Scientist: The target is the TfoX N-terminal domain-containing protein from Subtercola boreus.

Its sequence is: MPTTEELFEALAAELLAQGAERSQMMGRPMFAVNGRMFACLSNDRLGVRLGAGTPELADALAVPGATLFSPGASKNGGGHRVWRDWASLPASAADAWPDVAGAALRHRLA

The starting minibinder is: SSLFDQLLDELGPEVVKYFKKNHPDDYKNLKNAADDAKDDDPDAQKALRKLKKAIRKAKKKYGKKNGKKIIDGIKPYILEFHDALAAQ

Structure prediction before any mutation:
Amino acid sequence: MPTTEELFEALAAELLAQGAERSQMMGRPMFAVNGRMFACLSNDRLGVRLGAGTPELADALAVPGATLFSPGASKNGGGHRVWRDWASLPASAADAWPDVAGAALRHRLA
Amino acid sequence: SSLFDQLLDELGPEVVKYFKKNHPDDYKNLKNAADDAKDDDPDAQKALRKLKKAIRKAKKKYGKKNGKKIIDGIKPYILEFHDALAAQ
């Protein structure tokens, strides 16, 4: 079974072909377009920016295991502010990652 | 943005030079997030205050010109600041 990092790297190949930039923030992997982050890997989950109130965010949150994104939370708890524009998808939902990340890319381009 | 300018002022020129040279993606991504964010966002202001305090503590511990030790010591606070800026 591929690791979360391997799944994120596989996603990179698809997103770079669509004009995304691979980057990082203090060692946390991220994708950006025009310098603006739209996806990242945090706590073994994919975070994607889809916009509060959008159908794309609602669709992403319907994926099993999805939640609002909370990058400050640790694996042992310790919650921080949730990002209402962002979904968080587990590696078990990696089949959905290309579609949701592609939508996030398009949101940054709009 | 004024938030990013406040960060640079707190870091000081030697640490900023180190940051830009050794962490260019982090510098760029942080500047871009700050430029997109509202300067009066309360979560961003709180995160910046915590980051400024962490910078002052790191400067006392390592010396104000030790960019490597200062940046390494404040990484979690830089990430929290970036995340507060990006959350919108």

All structures and binding effects here are inferred by computation, not measured.

The first trial is N29D. Binder N29 hydrogen-bonds to target S23 and the Q24 backbone, and rests against M30. Does the variant gain or lose affinity?

Colleague: It loses a great deal of predicted affinity, and no reliable binding pose emerges. Aspartate lacks asparagine's hydrogen-bond donor and adds a charge, either of which may disturb this site. The starting design stays as the template for further edits.

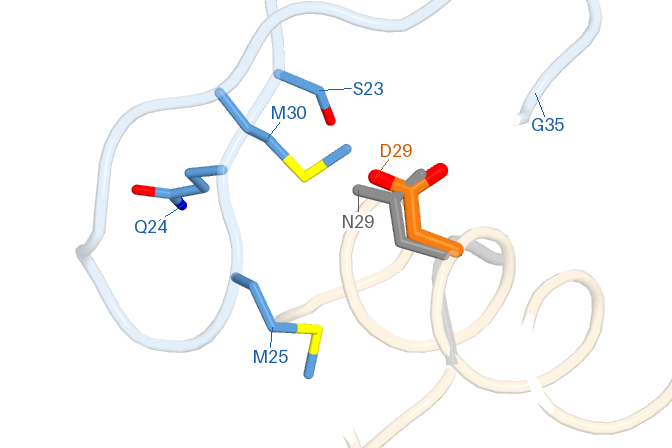
N29D, overlaid on the earlier pose, with the old side chain gray, the new one orange, and target S23, Q24, M25, M30 and G35 blue. Here and below, any dashes link polar atoms that lie close in one sampled model; the text goes by what most predictions agree on, which may be fewer bonds.

Scientist: Binder D26 touches target M25 and M26 and hydrogen-bonds to the M26 backbone. If we make D26S, do we lose affinity?

Colleague: No, predicted affinity rises sharply, and this becomes the template. Serine keeps the same contacts, probably without the cost of holding a charge against greasy methionines.

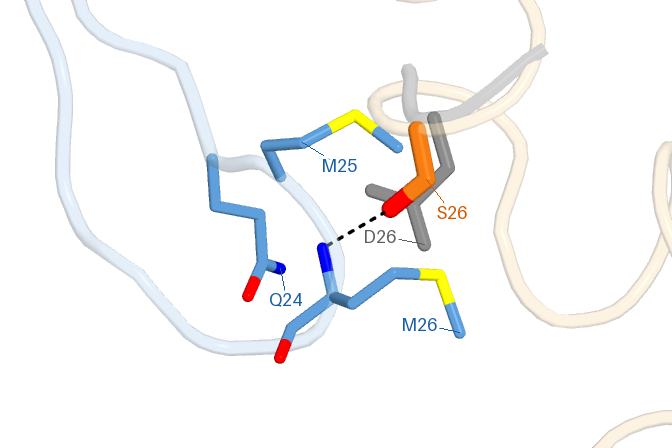
D26S beside target Q24, M25 and M26.

Scientist: On this template, binder N29 still meets target S23, Q24 and M30. Would N29D now improve, impair or maintain binding?

Colleague: It likely impairs binding severely. Aspartate retains S23 and M30 but loses the Q24 backbone bond, suggesting that the amide donor matters. Binder S26, K28 and L30 also lose packing or pairing with target M26, E21 and M25, respectively.

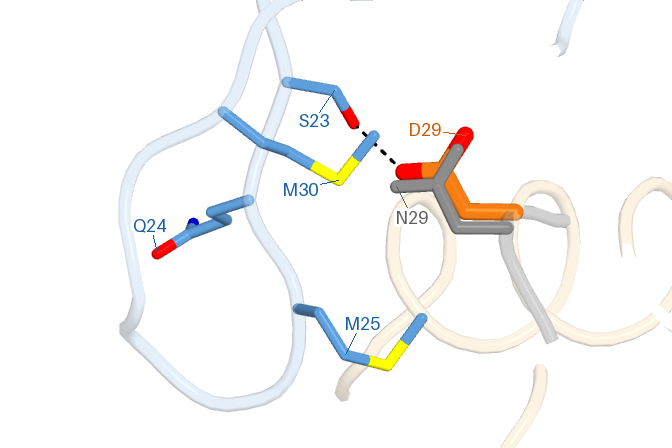
N29D among target S23, Q24, M25 and M30.

Scientist: Binder A87, near the end of helix 5, lies against target W83. Does A87E leave binding intact?

Colleague: No, predicted binding weakens. Glutamate keeps W83 and adds a salt bridge to target R81, but binder A86 loses its backbone hydrogen bond to target W86. A longer side chain may displace the helix end.

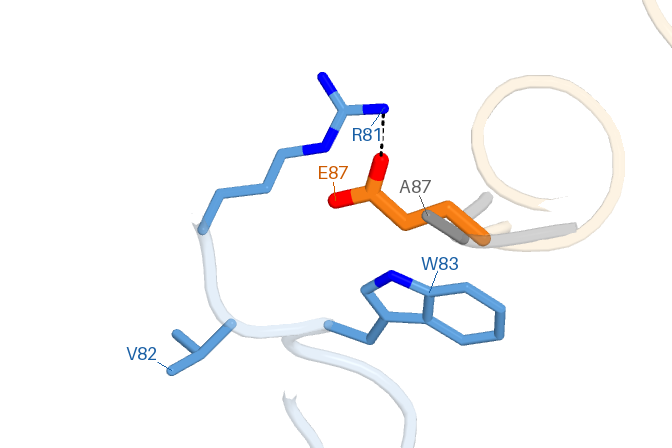
A87E with target R81, V82 and W83.

Scientist: Binder I78, in the same helix, touches target M26. Is binding up, down or flat after I78V?

Colleague: Down, by prediction. Valine still reaches M26, though the bond from binder A86 to target W86 disappears. With one carbon fewer, it probably fills the space less well.

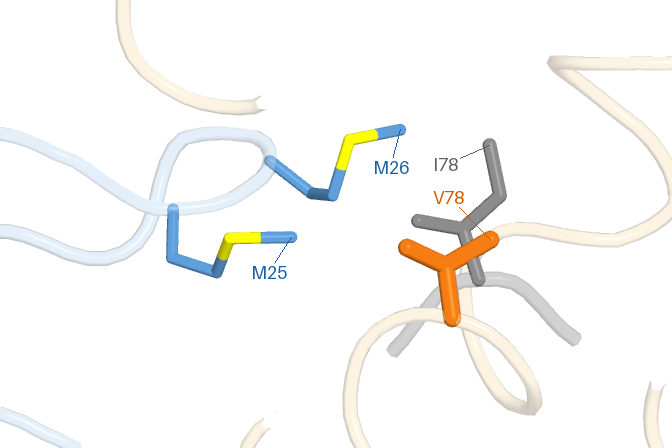
I78V near target M25 and M26.

Scientist: Binder D43, in helix 4, forms a salt bridge with target R81. Does D43G gain or lose affinity?

Colleague: It loses heavily in the predictions. Glycine only grazes R81, and the binder's links to target E21 and W86 go too. Removing a polar partner for arginine may be costly, and glycine may also loosen the helix.

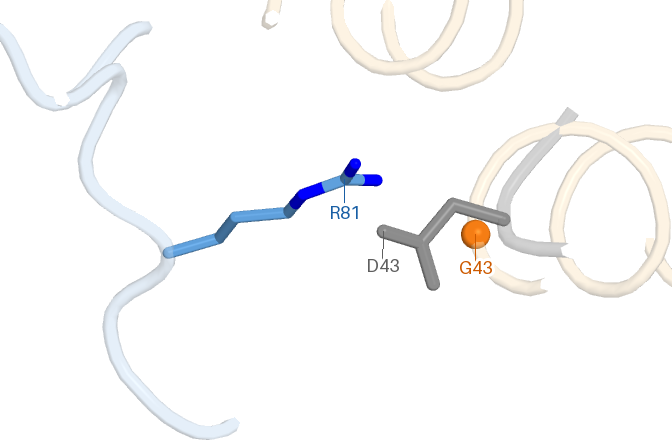
D43G with target R81.

Scientist: Binder D36, in helix 3, pairs with target R36. If we make D36E, does affinity fall?

Colleague: No, modelled affinity rises, and the replacement joins the template. Glutamate forms a salt bridge with target R108 instead. Its extra reach may allow a better pairing, outweighing lost links to target E21 and W86.

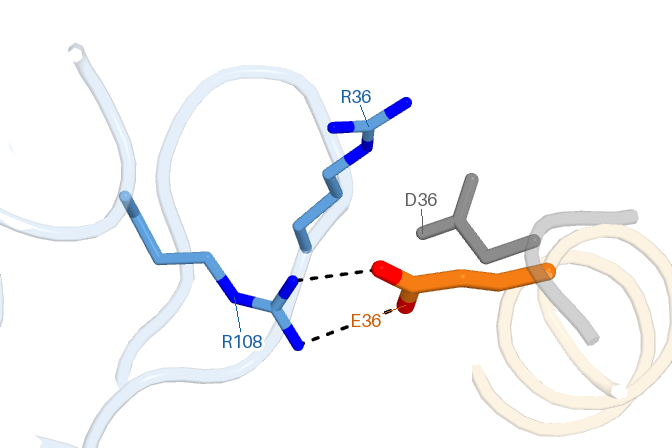
D36E with target R36 and R108.

Scientist: N29L replaces the binder amide that bonds to target S23 and Q24 with a hydrocarbon. What is your estimate for binding?

Colleague: It likely suffers. Leucine nestles against target Q24, M25, M30 and M37, and nearby contacts rearrange, but the amide's hydrogen bonds are gone. Broader packing apparently cannot replace them.

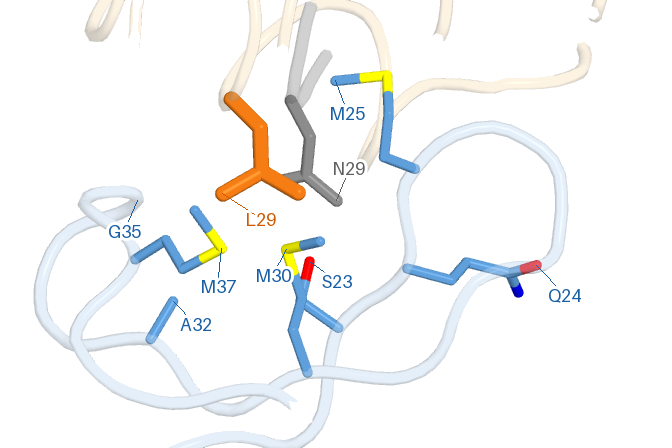
N29L among target S23, Q24, M25, M30 and M37.

Scientist: Binder N32, also in helix 3, hydrogen-bonds to the backbone of target G35. Is binding intact after N32I?

Colleague: No, it is predicted to weaken, despite new contacts elsewhere. Isoleucine lies against G35, but its side chain cannot hydrogen-bond, which probably explains the drop.

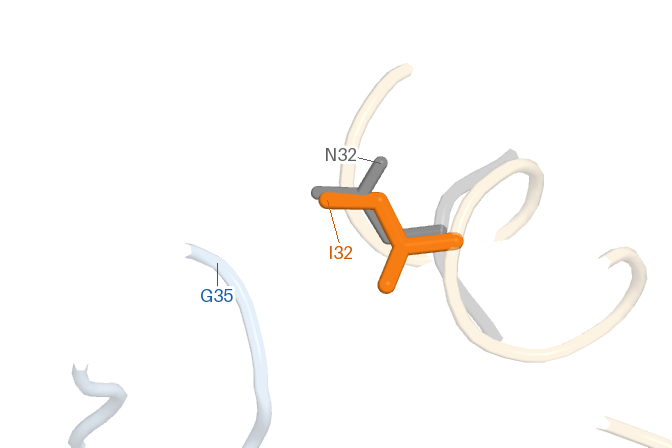
N32I beside target G35.

Scientist: Binder A87 now touches both R81 and W83 of the target. Up, down or flat after A87K?

Colleague: Far down, in the model. Lysine keeps W83 and bonds through its backbone to target R49, but the binder loses its G35 hydrogen bond, its R108 salt bridge and some R81 packing. Bulk and positive charge near R81 may shift the whole binder.

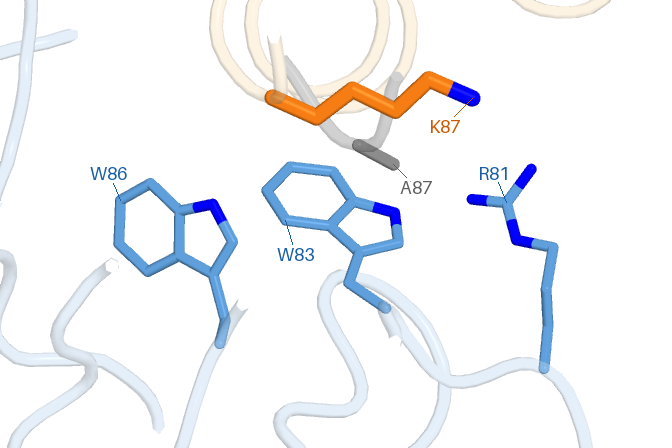
A87K with target R81, W83 and W86.

Scientist: Binder H82, in helix 5, sits against target M25 and M37. Does H82F gain or lose affinity relative to the template?

Colleague: It gains predicted affinity and is carried forward. Phenylalanine touches the same methionines, whose flexible, nonpolar side chains probably suit its ring better than the polar ring of histidine.

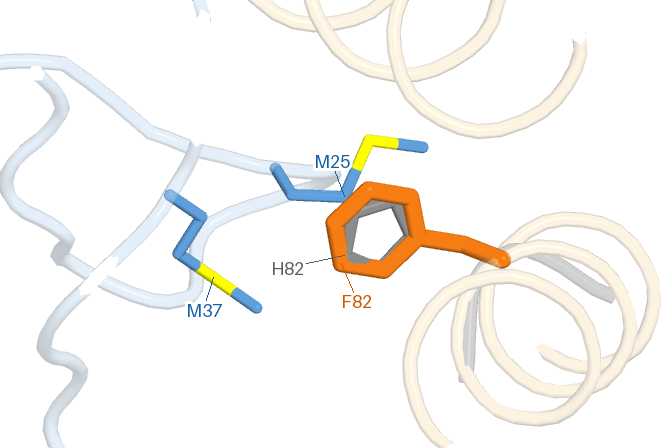
H82F against target M25 and M37.

Scientist: If we make D43S, removing the binder carboxylate that pairs with target R81, do we lose affinity?

Colleague: No, computed affinity is about the same, so the template keeps D43. Serine hydrogen-bonds to R81. Taken with the glycine result, this suggests that a polar contact can suffice without a charge.

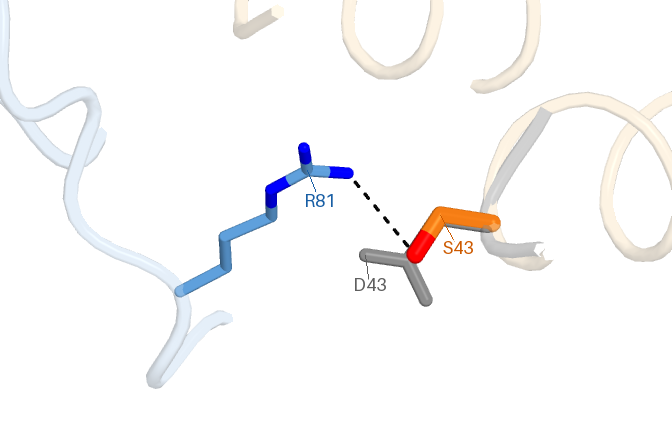
D43S beside target R81.

Scientist: Binder F82 rests on target M25 and M37. Would F82M improve, impair or maintain binding?

Colleague: It likely impairs it. Methionine reaches both partners, but other contacts shift, and binder D41 loses a salt bridge with target R81. A flexible chain may support this patch less well than a rigid ring.

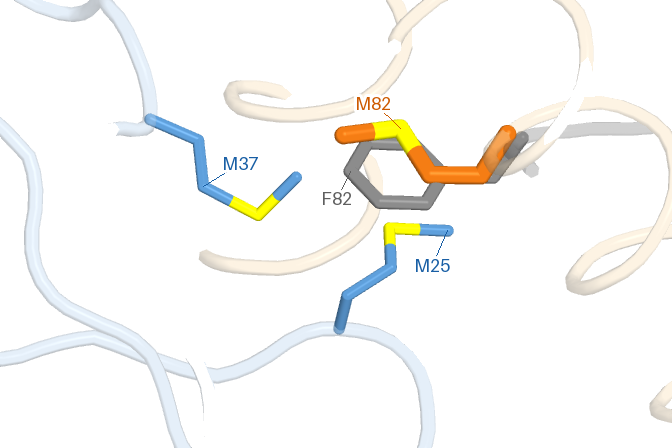
F82M with target M25 and M37.

Scientist: Does I78L, at the binder's contact with target M26, leave binding intact?

Colleague: Yes, predicted binding is essentially untouched, and I78 stays. Leucine also meets M26. It matches isoleucine in size while valine is smaller, so volume seems to matter more than branching.

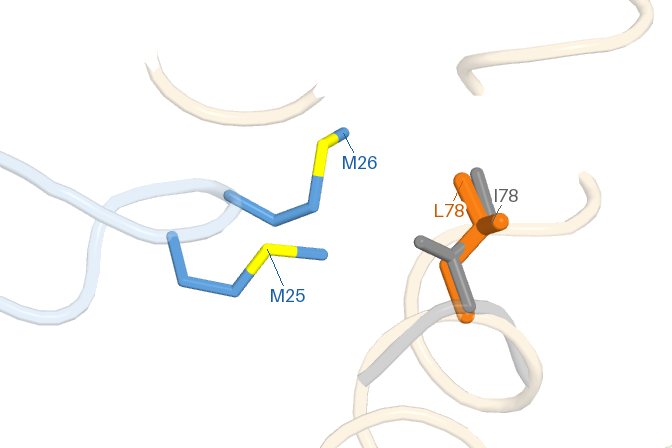
I78L near target M25 and M26.

Scientist: Binder L30, in helix 3, leans on target M25. Up, down or flat after L30N?

Colleague: Flat, by prediction, so L30 remains. Asparagine still touches M25, suggesting that this position does not depend on a hydrophobic side chain.

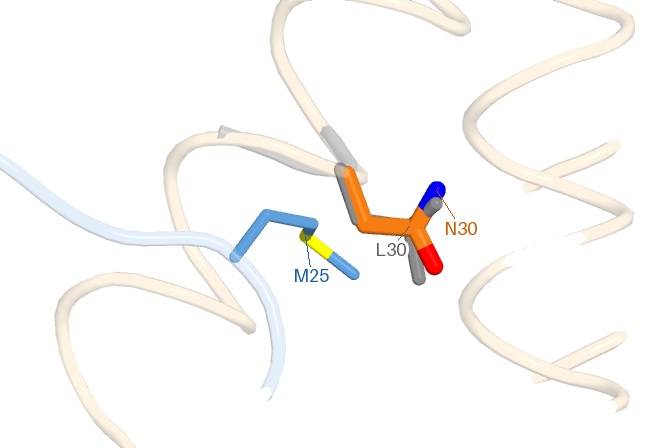
L30N beside target M25.

Scientist: A87G removes the binder's methyl group next to target R81 and W83. Is affinity gained or lost?

Colleague: Neither; modelled affinity is roughly conserved, and the template is unchanged. Glycine only brushes target R81, V82 and W83. Given glutamate and lysine, staying small appears more important here than making contacts.

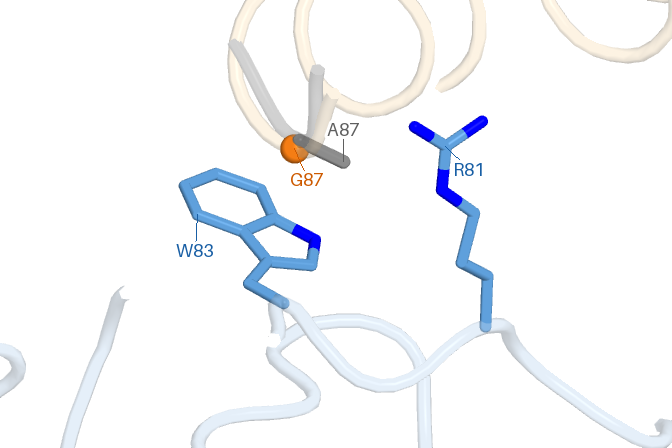
A87G with target R81 and W83.

Scientist: F82Y adds a hydroxyl to the binder ring that contacts target M25 and M37. Do we lose affinity?

Colleague: Yes, predicted affinity falls. Tyrosine keeps both methionines, so those contacts do not explain it. Its hydroxyl may be costly to bury in nonpolar surroundings.

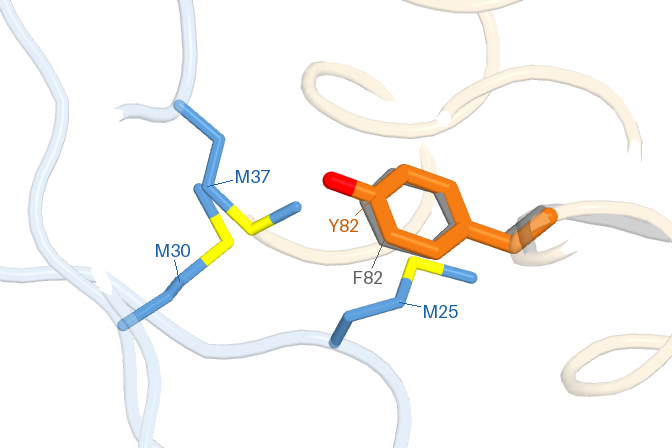
F82Y among target M25, M30 and M37.

Scientist: Which design is best overall?

Colleague: The template carrying D26S, D36E and H82F. It is predicted to bind far better than the start, with a confidently modelled interface.

Its sequence is: SSLFDQLLDELGPEVVKYFKKNHPDSYKNLKNAADEAKDDDPDAQKALRKLKKAIRKAKKKYGKKNGKKIIDGIKPYILEFFDALAAQ

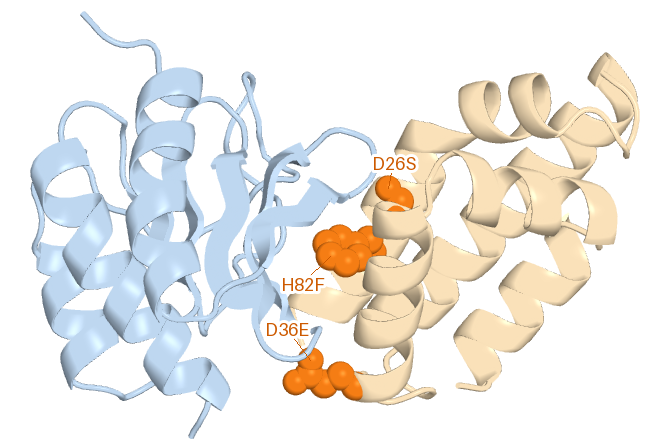
The final complex, with the target pale blue, the binder pale orange and the side chains changed from the start as orange spheres.

Scientist: What does this target want from a binder?

Colleague: The predictions favor covering target M25, M26 and M37 with nonpolar groups: phenylalanine at binder position 82, and isoleucine or leucine at 78. Alongside, they favor neutral hydrogen bonders to the target backbone, namely binder S26, N29 and N32. The target's arginines suit glutamate at binder 36, reaching R108, and aspartate or serine at 43, meeting R81. Binder position 87 does best small, while 30 accepts leucine or asparagine.

On the binder, the predictions argue against aspartate at 26 or 29, hydrocarbon replacements at 29 or 32, glycine at 43, valine at 78, polar rings or methionine at 82, and long charged side chains at 87.